# Designing a minibinder for a Nonomuraea phospholipase

The target is a phospholipase from Nonomuraea, or possibly one domain of it.

Target sequence: MVGSSLAALALITAFPAPAVTLQQKLTALSALTQPTARSAAAWRAAWQDRSSWAPYAFDWSTDLCSGSPDKPLGFDFSLPCVRHDFGYRNYKAMGRLPAHRERVDQAFLFDLGRVCAAYAEIRKTACDRLARSYYQAVRRLGAVY

Starting binder sequence: MSEEEKSLITGFKIKPNGEVEVYEKEEGDPETFEKLVKEDEDGSIYIILLAESEEEAEALIKFVKEYAKEEKNQ

Predicted structure:
């Protein structure tokens, strides 16, 4: 039974890998926008190697923290803002932002908390309270999007 | 189990020249400061800190004032 001479007929024709599908793009976008250290690290690696992600056609543009300071009170919130822009702009471009906005905002708060973890005492407290205000701002203003 | 927490709204106006005006407020709804989240015609930027006690609010105000003084000297 096994070992028929039709192995040549079972030859899988090689053809170009399919273009990145919508499902593949959504899966990657979700993995890059979670409120976890693993997701933040994966996003940062992708951000540093954007050319390898060209098949996904992500929008990597950013205006940092937009109308809010990028380094308020000396706390560098710029990279958290870049990742937040990435989530917002790509989900918006795909017409899916309302369904993912809350999680993307939670990832923003997570990232801000990681920045604040570098500080201690009153400086960490100030950072954490400021991070809460930035998070509340995107929760309130993001609905205008 | 936990003691009752208080929330104090502390607003800061950072002027383009680096000066900081502090708007200390008694315990209240964080949405009251929504009106302070904007840029004035002179380019001032507002920042809101939601302090969790009178003691924390006073410490935060001191921190922000000292930060602003150090920035102006640069």
């Amino acid at each position: 039974m096994v070992g028929s001479s039709l192995a040549a007929l079972a030859l899988i024709t090689a053809f170009p890998a399919p273009a990145v599908t919508l499902q593949q793009k959504l899966t990657a976008l979700s993995a890059l926008t979670q409120p976890t250290a693993r997701s933040a690290a994966a996003w940062r690696a992708a951000w540093q190697d954007r050319s390898s992600w060209a098949p996904y056609a992500f929008d990597w543009s950013t205006d940092l923290c937009s109308g809010s300071p990028d380094k308020p009170l000396g706390f560098d919130f710029s990279l958290p803002c870049v990742r937040h822009d990435f989530g917002y702009r790509n989900y918006k471009a795909m017409g899916r932002l309302p369904a993912h906005r809350e999680r993307v905002d939670q990832a923003f708060l997570f990232d801000l908390g990681r920045v604040c973890a570098a500080y201690a005492e009153i400086r960490k407290t100030a950072c954490d309270r400021l991070a809460r205000s930035y998070y509340q701002a995107v929760r309130r203003l993001g609905a205008v999007y | 189990m936990s003691e009752e927490e208080k929330s104090l709204i502390t607003g800061f106006k950072i002027k383009p020249n680096g000066e900081v005006e502090v708007y200390e407020k008694e315990e209240g709804d964080p949405e009251t400061f929504e009106k302070l989240v904007k840029e004035d015609e002179d380019g001032s930027i507002y920042i809101i800190l939601l302090a969790e006690s009178e003691e924390e609010a006073e410490a935060l105000i001191k921190f922000v004032k000292e930060y602003a003084k150090e920035e102006k000297n640069q």

All structures here are predicted, and every binding outcome is computed from them rather than measured.

## What follows from isoleucine 48 to arginine and phenylalanine 63 to leucine?

Predicted binding is much weaker, so the starting binder remains the reference, the best design so far. The binder's strand residue Ile48 makes a backbone hydrogen bond to the target's Ser133, whereas Arg48 puts positive charge near the target's Arg140. On the binder's helix, Phe63 nestles among the target's Phe75, Ile122, Arg123 and Ala126, but Leu63 reaches only Arg123. Repulsion and lost packing could both contribute.

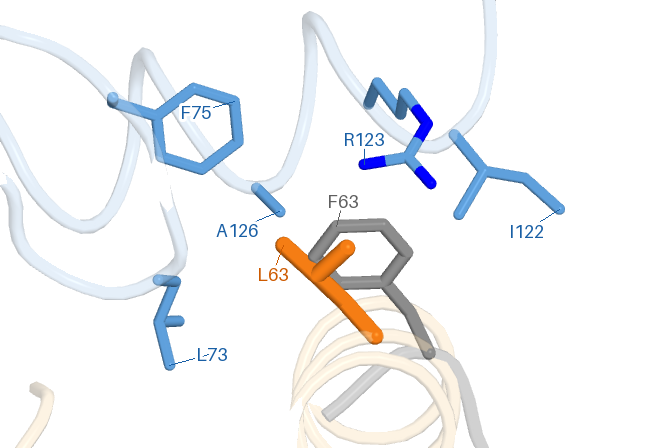
Phenylalanine 63 to leucine near the target's Phe75, Ile122 and Arg123, with the old side chain gray, the new one orange and target residues blue. Here and below, any dashes link polar atoms that lie close in one sampled model; the text goes by what most predictions agree on, which may be fewer bonds.

## How do leucine 49 to asparagine, valine 64 to leucine and tyrosine 67 to tryptophan fare?

These swaps are expected to reduce affinity sharply, and no reliable bound structure emerges. In the reference, the binder's Leu49 lies against the target's Arg129 and Leu130, while its helix residues Val64 and Tyr67 touch the target's Leu73. Polar asparagine may suit the greasy Leu130 poorly, but no swap can be singled out.

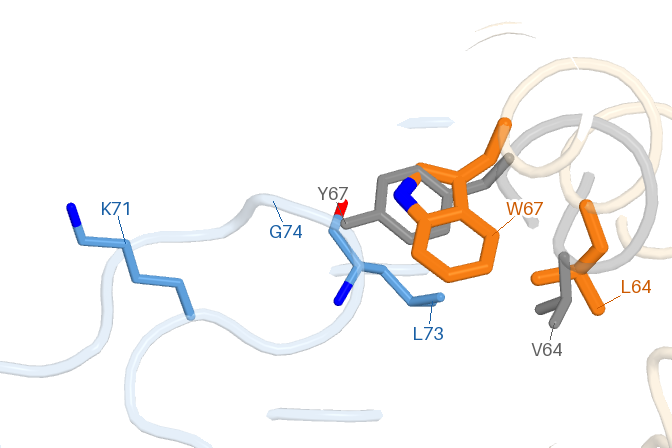
Tyrosine 67 to tryptophan and valine 64 to leucine near the target's Leu73 and Gly74.

## What about glutamate 5 to aspartate and phenylalanine 33 to tyrosine?

The pair is predicted to be beneficial and becomes the reference. Both positions lie in binder loops, and neither previously holds a lasting contact with the target. Asp5 still has none, but Tyr33 now rests against the target's Gln136 and Arg140. A ring with a polar tip suits such neighbors, making tyrosine the likelier contributor.

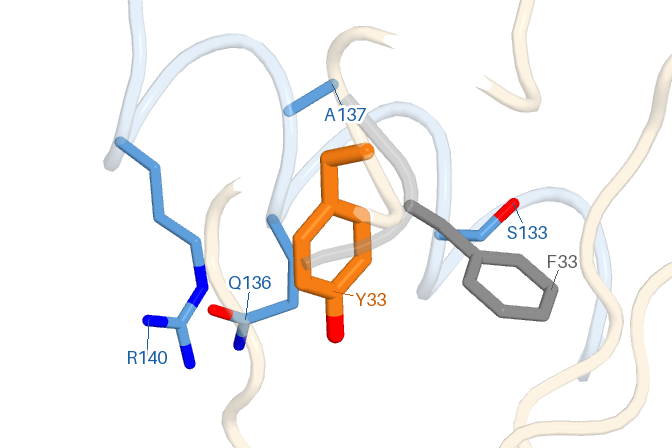
Phenylalanine 33 to tyrosine near the target's Gln136 and Arg140, with the old binder overlaid on the new pose.

## What happens with leucine 50 to alanine and glutamate 56 to alanine?

Predicted binding is far weaker, with no dependable placement of the binder. Its Leu50 normally touches the target's Arg132 and Ser133 and shares a backbone hydrogen bond with Arg129. Its Glu56 meets the target's Thr125 and forms a salt bridge with Arg129. Alanines offer neither the bulk nor the charge, and either loss might matter.

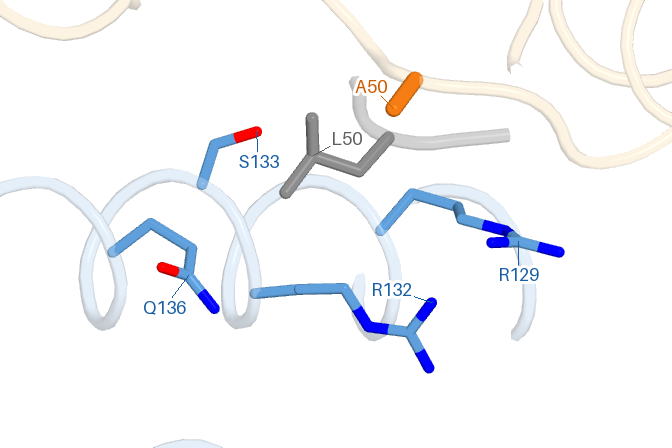
Leucine 50 to alanine near the target's Arg129, Arg132 and Ser133.

## What comes of threonine 10 to isoleucine and isoleucine 47 to leucine?

This trial is expected to enhance affinity, and both swaps carry forward. Binder strand position 10 makes no lasting target contact in either form. On another strand, Leu47 keeps isoleucine's contacts with the target's Leu73 and Leu130 and adds Pro69. Its different branching may fit this nonpolar patch better, though Ile10 could help indirectly through the fold.

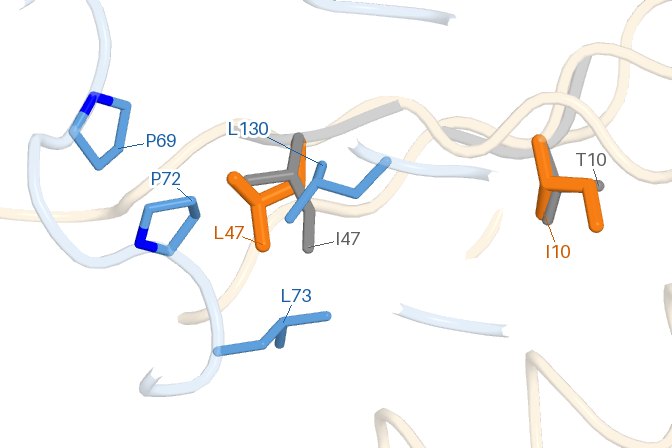
Isoleucine 47 to leucine and threonine 10 to isoleucine, with the target's Pro69, Leu73 and Leu130.

## How does the binder take leucine 50 to tyrosine, alanine 51 to tryptophan and phenylalanine 63 to methionine?

The combination is predicted to be strongly deleterious. The binder's Tyr50 keeps the target's Arg129 and Arg132 but loses Ser133, and Trp51 finds no stable partner where alanine grazed Arg129. Met63 retains the target's Arg123 and Ala126, giving up Phe75 and Ile122. Two bulky neighbors on one strand may disturb the fit, since other contacts also rearrange.

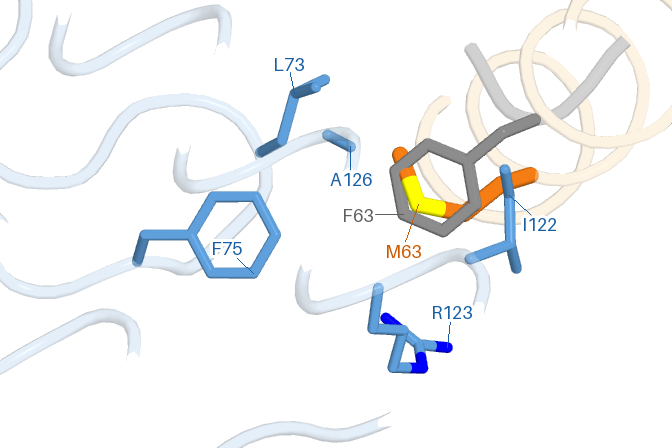
Phenylalanine 63 to methionine near the target's Phe75, Ile122, Arg123 and Ala126.

## Where do proline 30 to leucine, lysine 38 to arginine and glutamate 39 to leucine lead?

Predicted binding is stronger, and this design becomes the reference. The binder shifts position. Its loop residue Pro30 only brushed the target's Arg140, but Leu30 lies against Arg132 and Gln136 and bonds to Arg140 through its backbone.

Binder strand positions 38 and 39 previously stood clear. Now Arg38 skims the target's loop from Gly67 to Pro69, while Leu39 touches Pro69 and shares a backbone hydrogen bond with Gly67. The binder's Glu31, Leu36 and Val37 also gain contacts, though Tyr33, Leu47 and Ile48 lose some. The broader grip plausibly explains the gain, with no swap isolated.

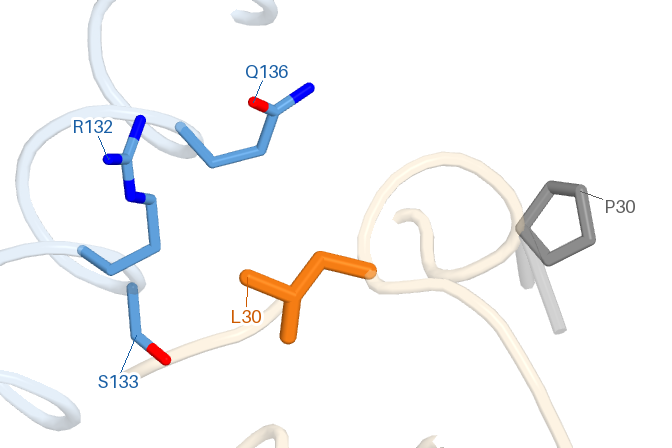
Proline 30 to leucine near the target's Arg132 and Gln136, with the old binder overlaid on the new pose.

## What do leucine 30 to proline and leucine 47 to isoleucine do?

Restoring these starting residues is expected to reduce affinity, so both leucines stay. The binder's Pro30 keeps the backbone bond to the target's Arg140 but loses Arg132 and Gln136, and neighboring Glu31 loses its own bond to Arg140. Ile47 touches the target's Leu73 and Leu130 just as leucine does, which points toward position 30 as the cause.

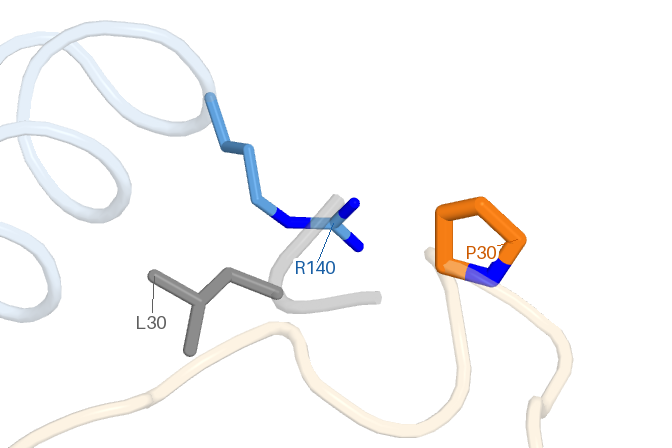
Leucine 30 to proline near the target's Arg140, with the old binder overlaid on the new pose.

## What is the effect of glutamate 56 to aspartate and leucine 60 to alanine?

Predicted binding is much weaker, and the complex cannot be modelled with confidence. Both swaps shorten side chains on the binder's helix. Aspartate keeps the charge but may not reach the target's Arg129 as Glu56 does, and alanine probably leaves a gap where Leu60 covers the target's Thr125 and Ala126.

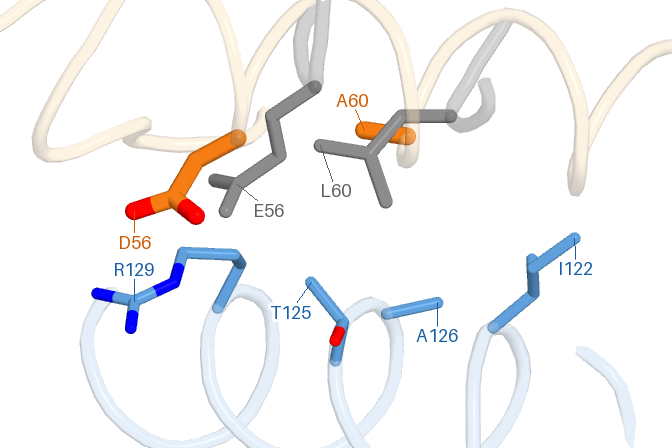
Glutamate 56 to aspartate and leucine 60 to alanine near the target's Thr125, Ala126 and Arg129.

## How about leucine 30 to glutamine, leucine 36 to lysine and leucine 39 to arginine?

These swaps are predicted to be deleterious. The binder moves, and its Gln30 trades leucine's contacts for a hydrogen bond to the backbone of the target's Ser133. Its loop residue Leu36 rested on the target's Ser133, Gln136 and Ala137, and Leu39 on Pro69, but neither Lys36 nor Arg39 holds a contact. Positive side chains may be poor substitutes for nonpolar ones on this arginine-rich face.

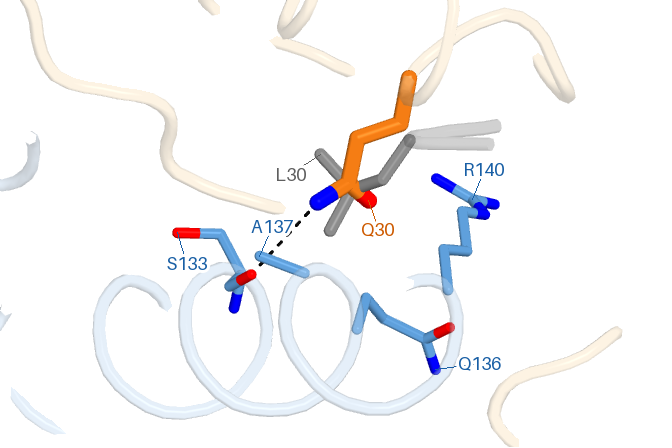
Leucine 30 to glutamine near the target's Ser133, Gln136 and Arg140, with the old binder overlaid on the new pose.

## What results from isoleucine 48 to valine and tyrosine 67 to tryptophan?

Predicted binding is essentially unchanged, and the reference stands. The binder's Val48 preserves the backbone bond to the target's Ser133. Trp67 still leans on the target's Leu73 and now bonds to that residue's backbone, where tyrosine bonded to Gly74's. Either ring seems workable, so the other swaps in the earlier tryptophan 67 trial look more responsible for its loss.

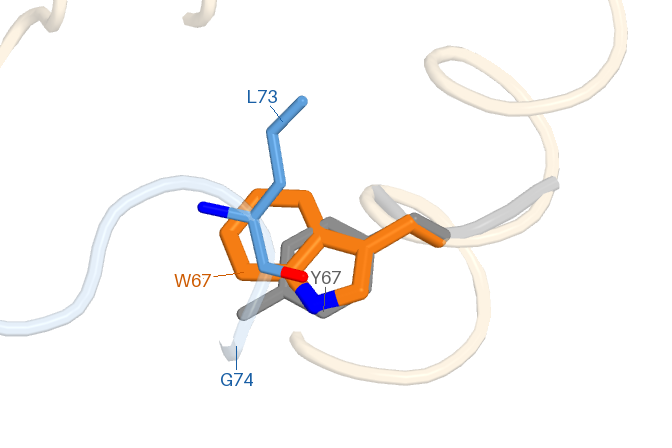
Tyrosine 67 to tryptophan beside the target's Leu73 and Gly74.

## How do leucine 36 to aspartate, arginine 38 to leucine and leucine 50 to valine play out?

Together they are expected to reduce affinity. The binder's Asp36 forms a salt bridge with the target's Arg140 but gives up Ser133, Gln136 and Ala137. Before and after, binder position 38 only skims the target's loop, and position 50 its Arg129. An exposed charge pair apparently does not repay the lost leucine packing.

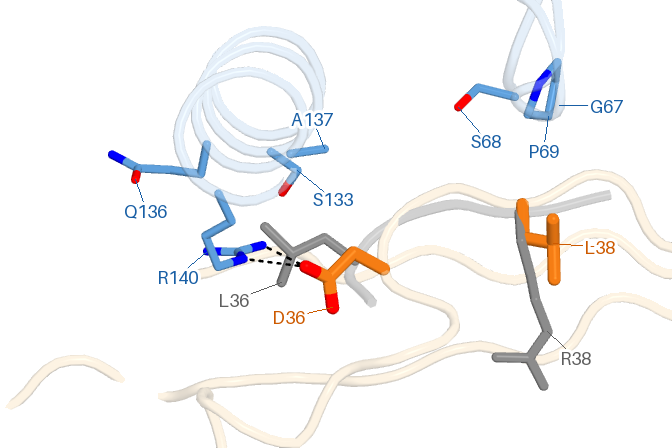
Leucine 36 to aspartate and arginine 38 to leucine, with the target's Gly67 to Pro69, Ser133, Gln136, Ala137 and Arg140.

## What happens with alanine 59 to glycine and phenylalanine 63 to methionine?

The pair is predicted to be neutral and is not kept. Lacking a side chain, the binder's Gly59 retains only a faint contact with the target's Ile122. Met63 loses the target's Phe75 but holds Ile122, Arg123 and Ala126. Flexible methionine seems able to fill this site, which casts suspicion on its earlier companions, Tyr50 and Trp51.

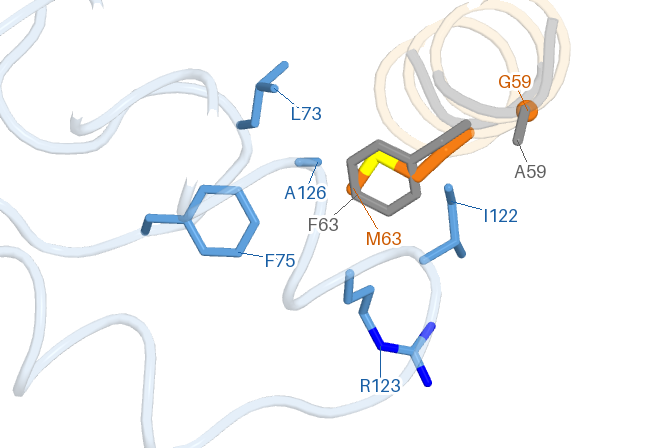
Phenylalanine 63 to methionine and alanine 59 to glycine near the target's Phe75, Ile122 and Ala126.

## What follows from leucine 47 to methionine and phenylalanine 63 to tyrosine?

Little change in affinity is expected, so the reference remains. The binder's Met47 covers the target's Leu73 and Leu130 as leucine does. Tyr63 keeps the target's Ile122, Arg123 and Ala126 while losing Phe75, again suggesting that this last contact is dispensable.

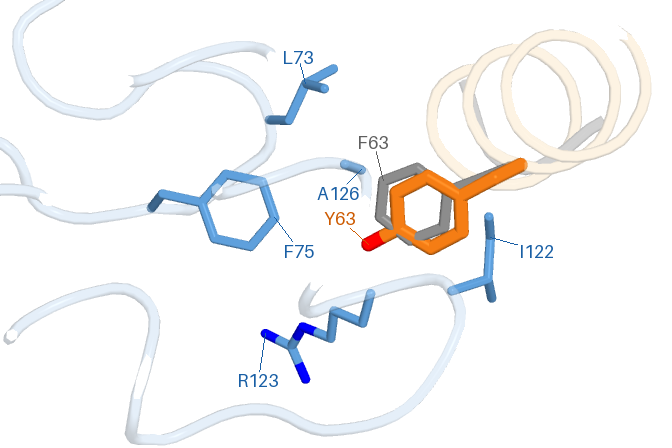
Phenylalanine 63 to tyrosine among the target's Phe75, Ile122, Arg123 and Ala126.

## What comes of isoleucine 48 to proline and leucine 49 to serine?

Predicted binding is far weaker. The binder's Pro48 loses the backbone bond to the target's Ser133, as fits a residue that has no amide hydrogen and tends to disrupt strands. Small, polar Ser49 leaves the target's Leu130 and merely grazes Arg129. Contacts made by the binder's Leu30 and Glu31 also vanish, so the disturbance seems to spread.

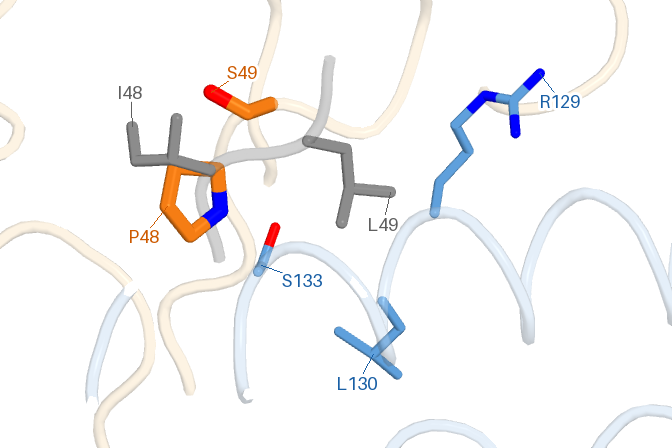
Leucine 49 to serine and isoleucine 48 to proline near the target's Arg129, Leu130 and Ser133.

## How do tyrosine 33 to arginine and leucine 60 to alanine fare?

They are predicted to be highly deleterious, leaving no trustworthy bound arrangement. The binder's Tyr33 bonds through its backbone to the target's Arg140, which an arginine might repel. Ala60 again removes the side chain covering the target's Thr125 and Ala126. That recurrence implicates position 60 without isolating it.

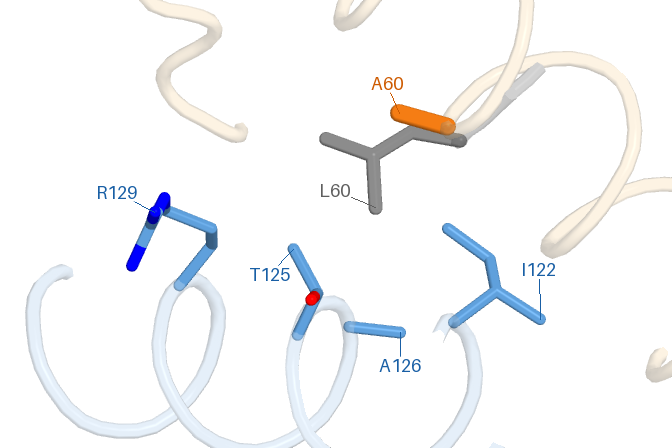
Leucine 60 to alanine near the target's Thr125 and Ala126, with the variant overlaid on the reference pose.

## What about glutamate 31 to aspartate and leucine 36 to phenylalanine?

These loop swaps are expected to reduce affinity. The binder's Asp31 loses the backbone bond to the target's Arg140, and Phe36 keeps none of leucine's contacts. Its Leu30 also leaves the target's Arg132 and Gln136. The loop may need a particular shape, since a bigger nonpolar side chain does not keep it seated.

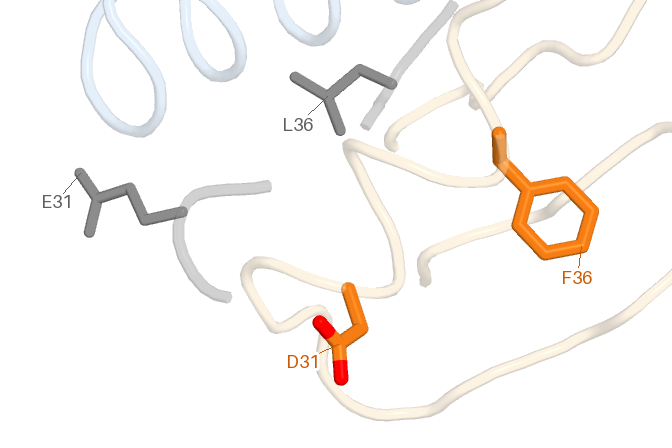
Leucine 36 to phenylalanine and glutamate 31 to aspartate, with the old binder overlaid on the new pose and no target residue near enough to draw.

## What do leucine 36 to isoleucine and phenylalanine 63 to leucine do?

Predicted binding is much weaker. The binder's Ile36 holds the target's Ser133 but loses Gln136 and Ala137. Leu63 keeps only the target's Arg123 and Ala126, and the binder's Tyr67 lets go of the target's Gly74. Both swaps remain nonpolar, so shape is the likely issue.

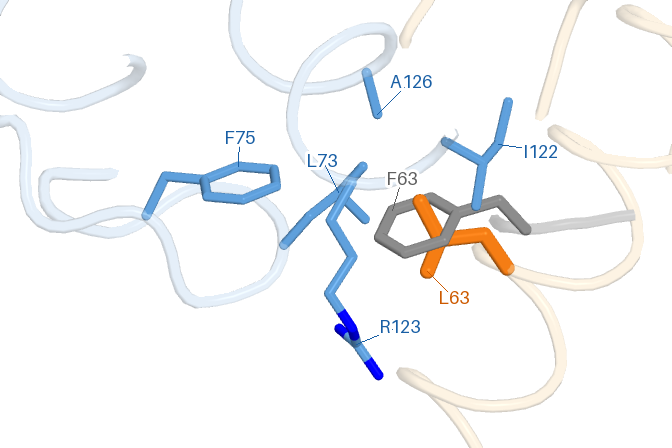
Phenylalanine 63 to leucine near the target's Phe75, Ile122, Arg123 and Ala126.

## Where do glutamate 34 to tyrosine and phenylalanine 63 to leucine lead?

A large reduction in affinity is expected. In the binder's loop, Glu34 only brushed the target's Arg140, whereas Tyr34 lies against Ala137, Arg140 and Leu141, although the binder's Leu30 and Leu36 lose contacts. Leu63 touches the same target residues as the tolerated methionine and tyrosine, so its contacts do not explain the loss. Still, every trial containing it fares much worse.

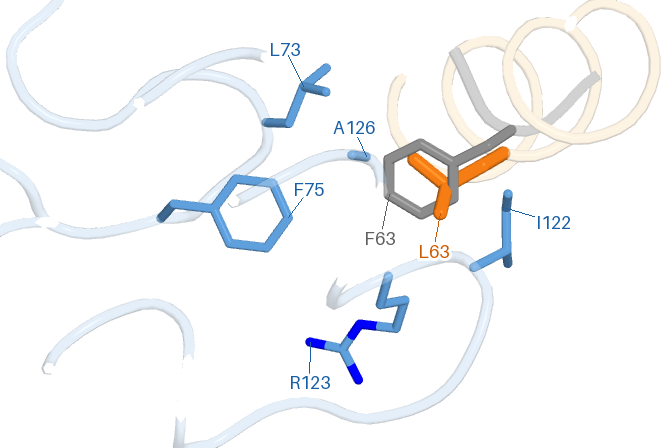
Phenylalanine 63 to leucine with the target's Leu73, Phe75, Ile122, Arg123 and Ala126.

## Which design comes out best?

It combines glutamate 5 to aspartate, threonine 10 to isoleucine, proline 30 to leucine, phenylalanine 33 to tyrosine, lysine 38 to arginine, glutamate 39 to leucine and isoleucine 47 to leucine. Its interface is confidently modelled, and its predicted binding is far stronger than the starting binder's.

Final sequence: MSEEDKSLIIGFKIKPNGEVEVYEKEEGDLETYEKLVRLDEDGSIYLILLAESEEEAEALIKFVKEYAKEEKNQ

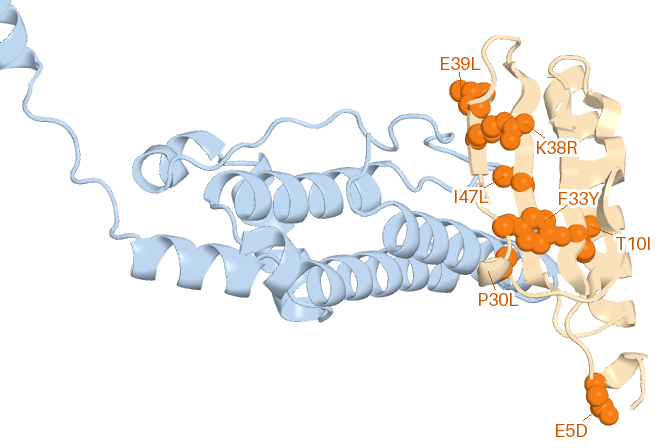
The final complex, with the target pale blue, the binder pale orange and changed side chains as orange spheres.

## What does this target want from a binder?

The predictions favor a nonpolar core of contacts. On the binder's helix, that means leucine at 60 over the target's Thr125 and Ala126, phenylalanine, tyrosine or methionine at 63 beside Ile122 and Arg123, and tyrosine or tryptophan at 67 against Leu73. On its strands, it means leucine or methionine at 47, leucine at 49 against the target's Leu130, and isoleucine or valine at 48, preserving the backbone bond to Ser133.

Around that core, they favor binder glutamates at 52 and 56 pairing with the target's Arg129, leucines at 30 and 36 along its Arg132 to Ala137 stretch, and leucine at 39 against its Pro69. The binder's loop, including Glu31 and Tyr33, holds the target's Arg140 through backbone bonds.

They disfavor positive binder residues near the target's Arg140, proline at 48, polar residues at 49, shorter side chains at 56 and 60, leucine at 63 and every replacement tried at 36. Because swaps always come in groups, each of these preferences remains an inference.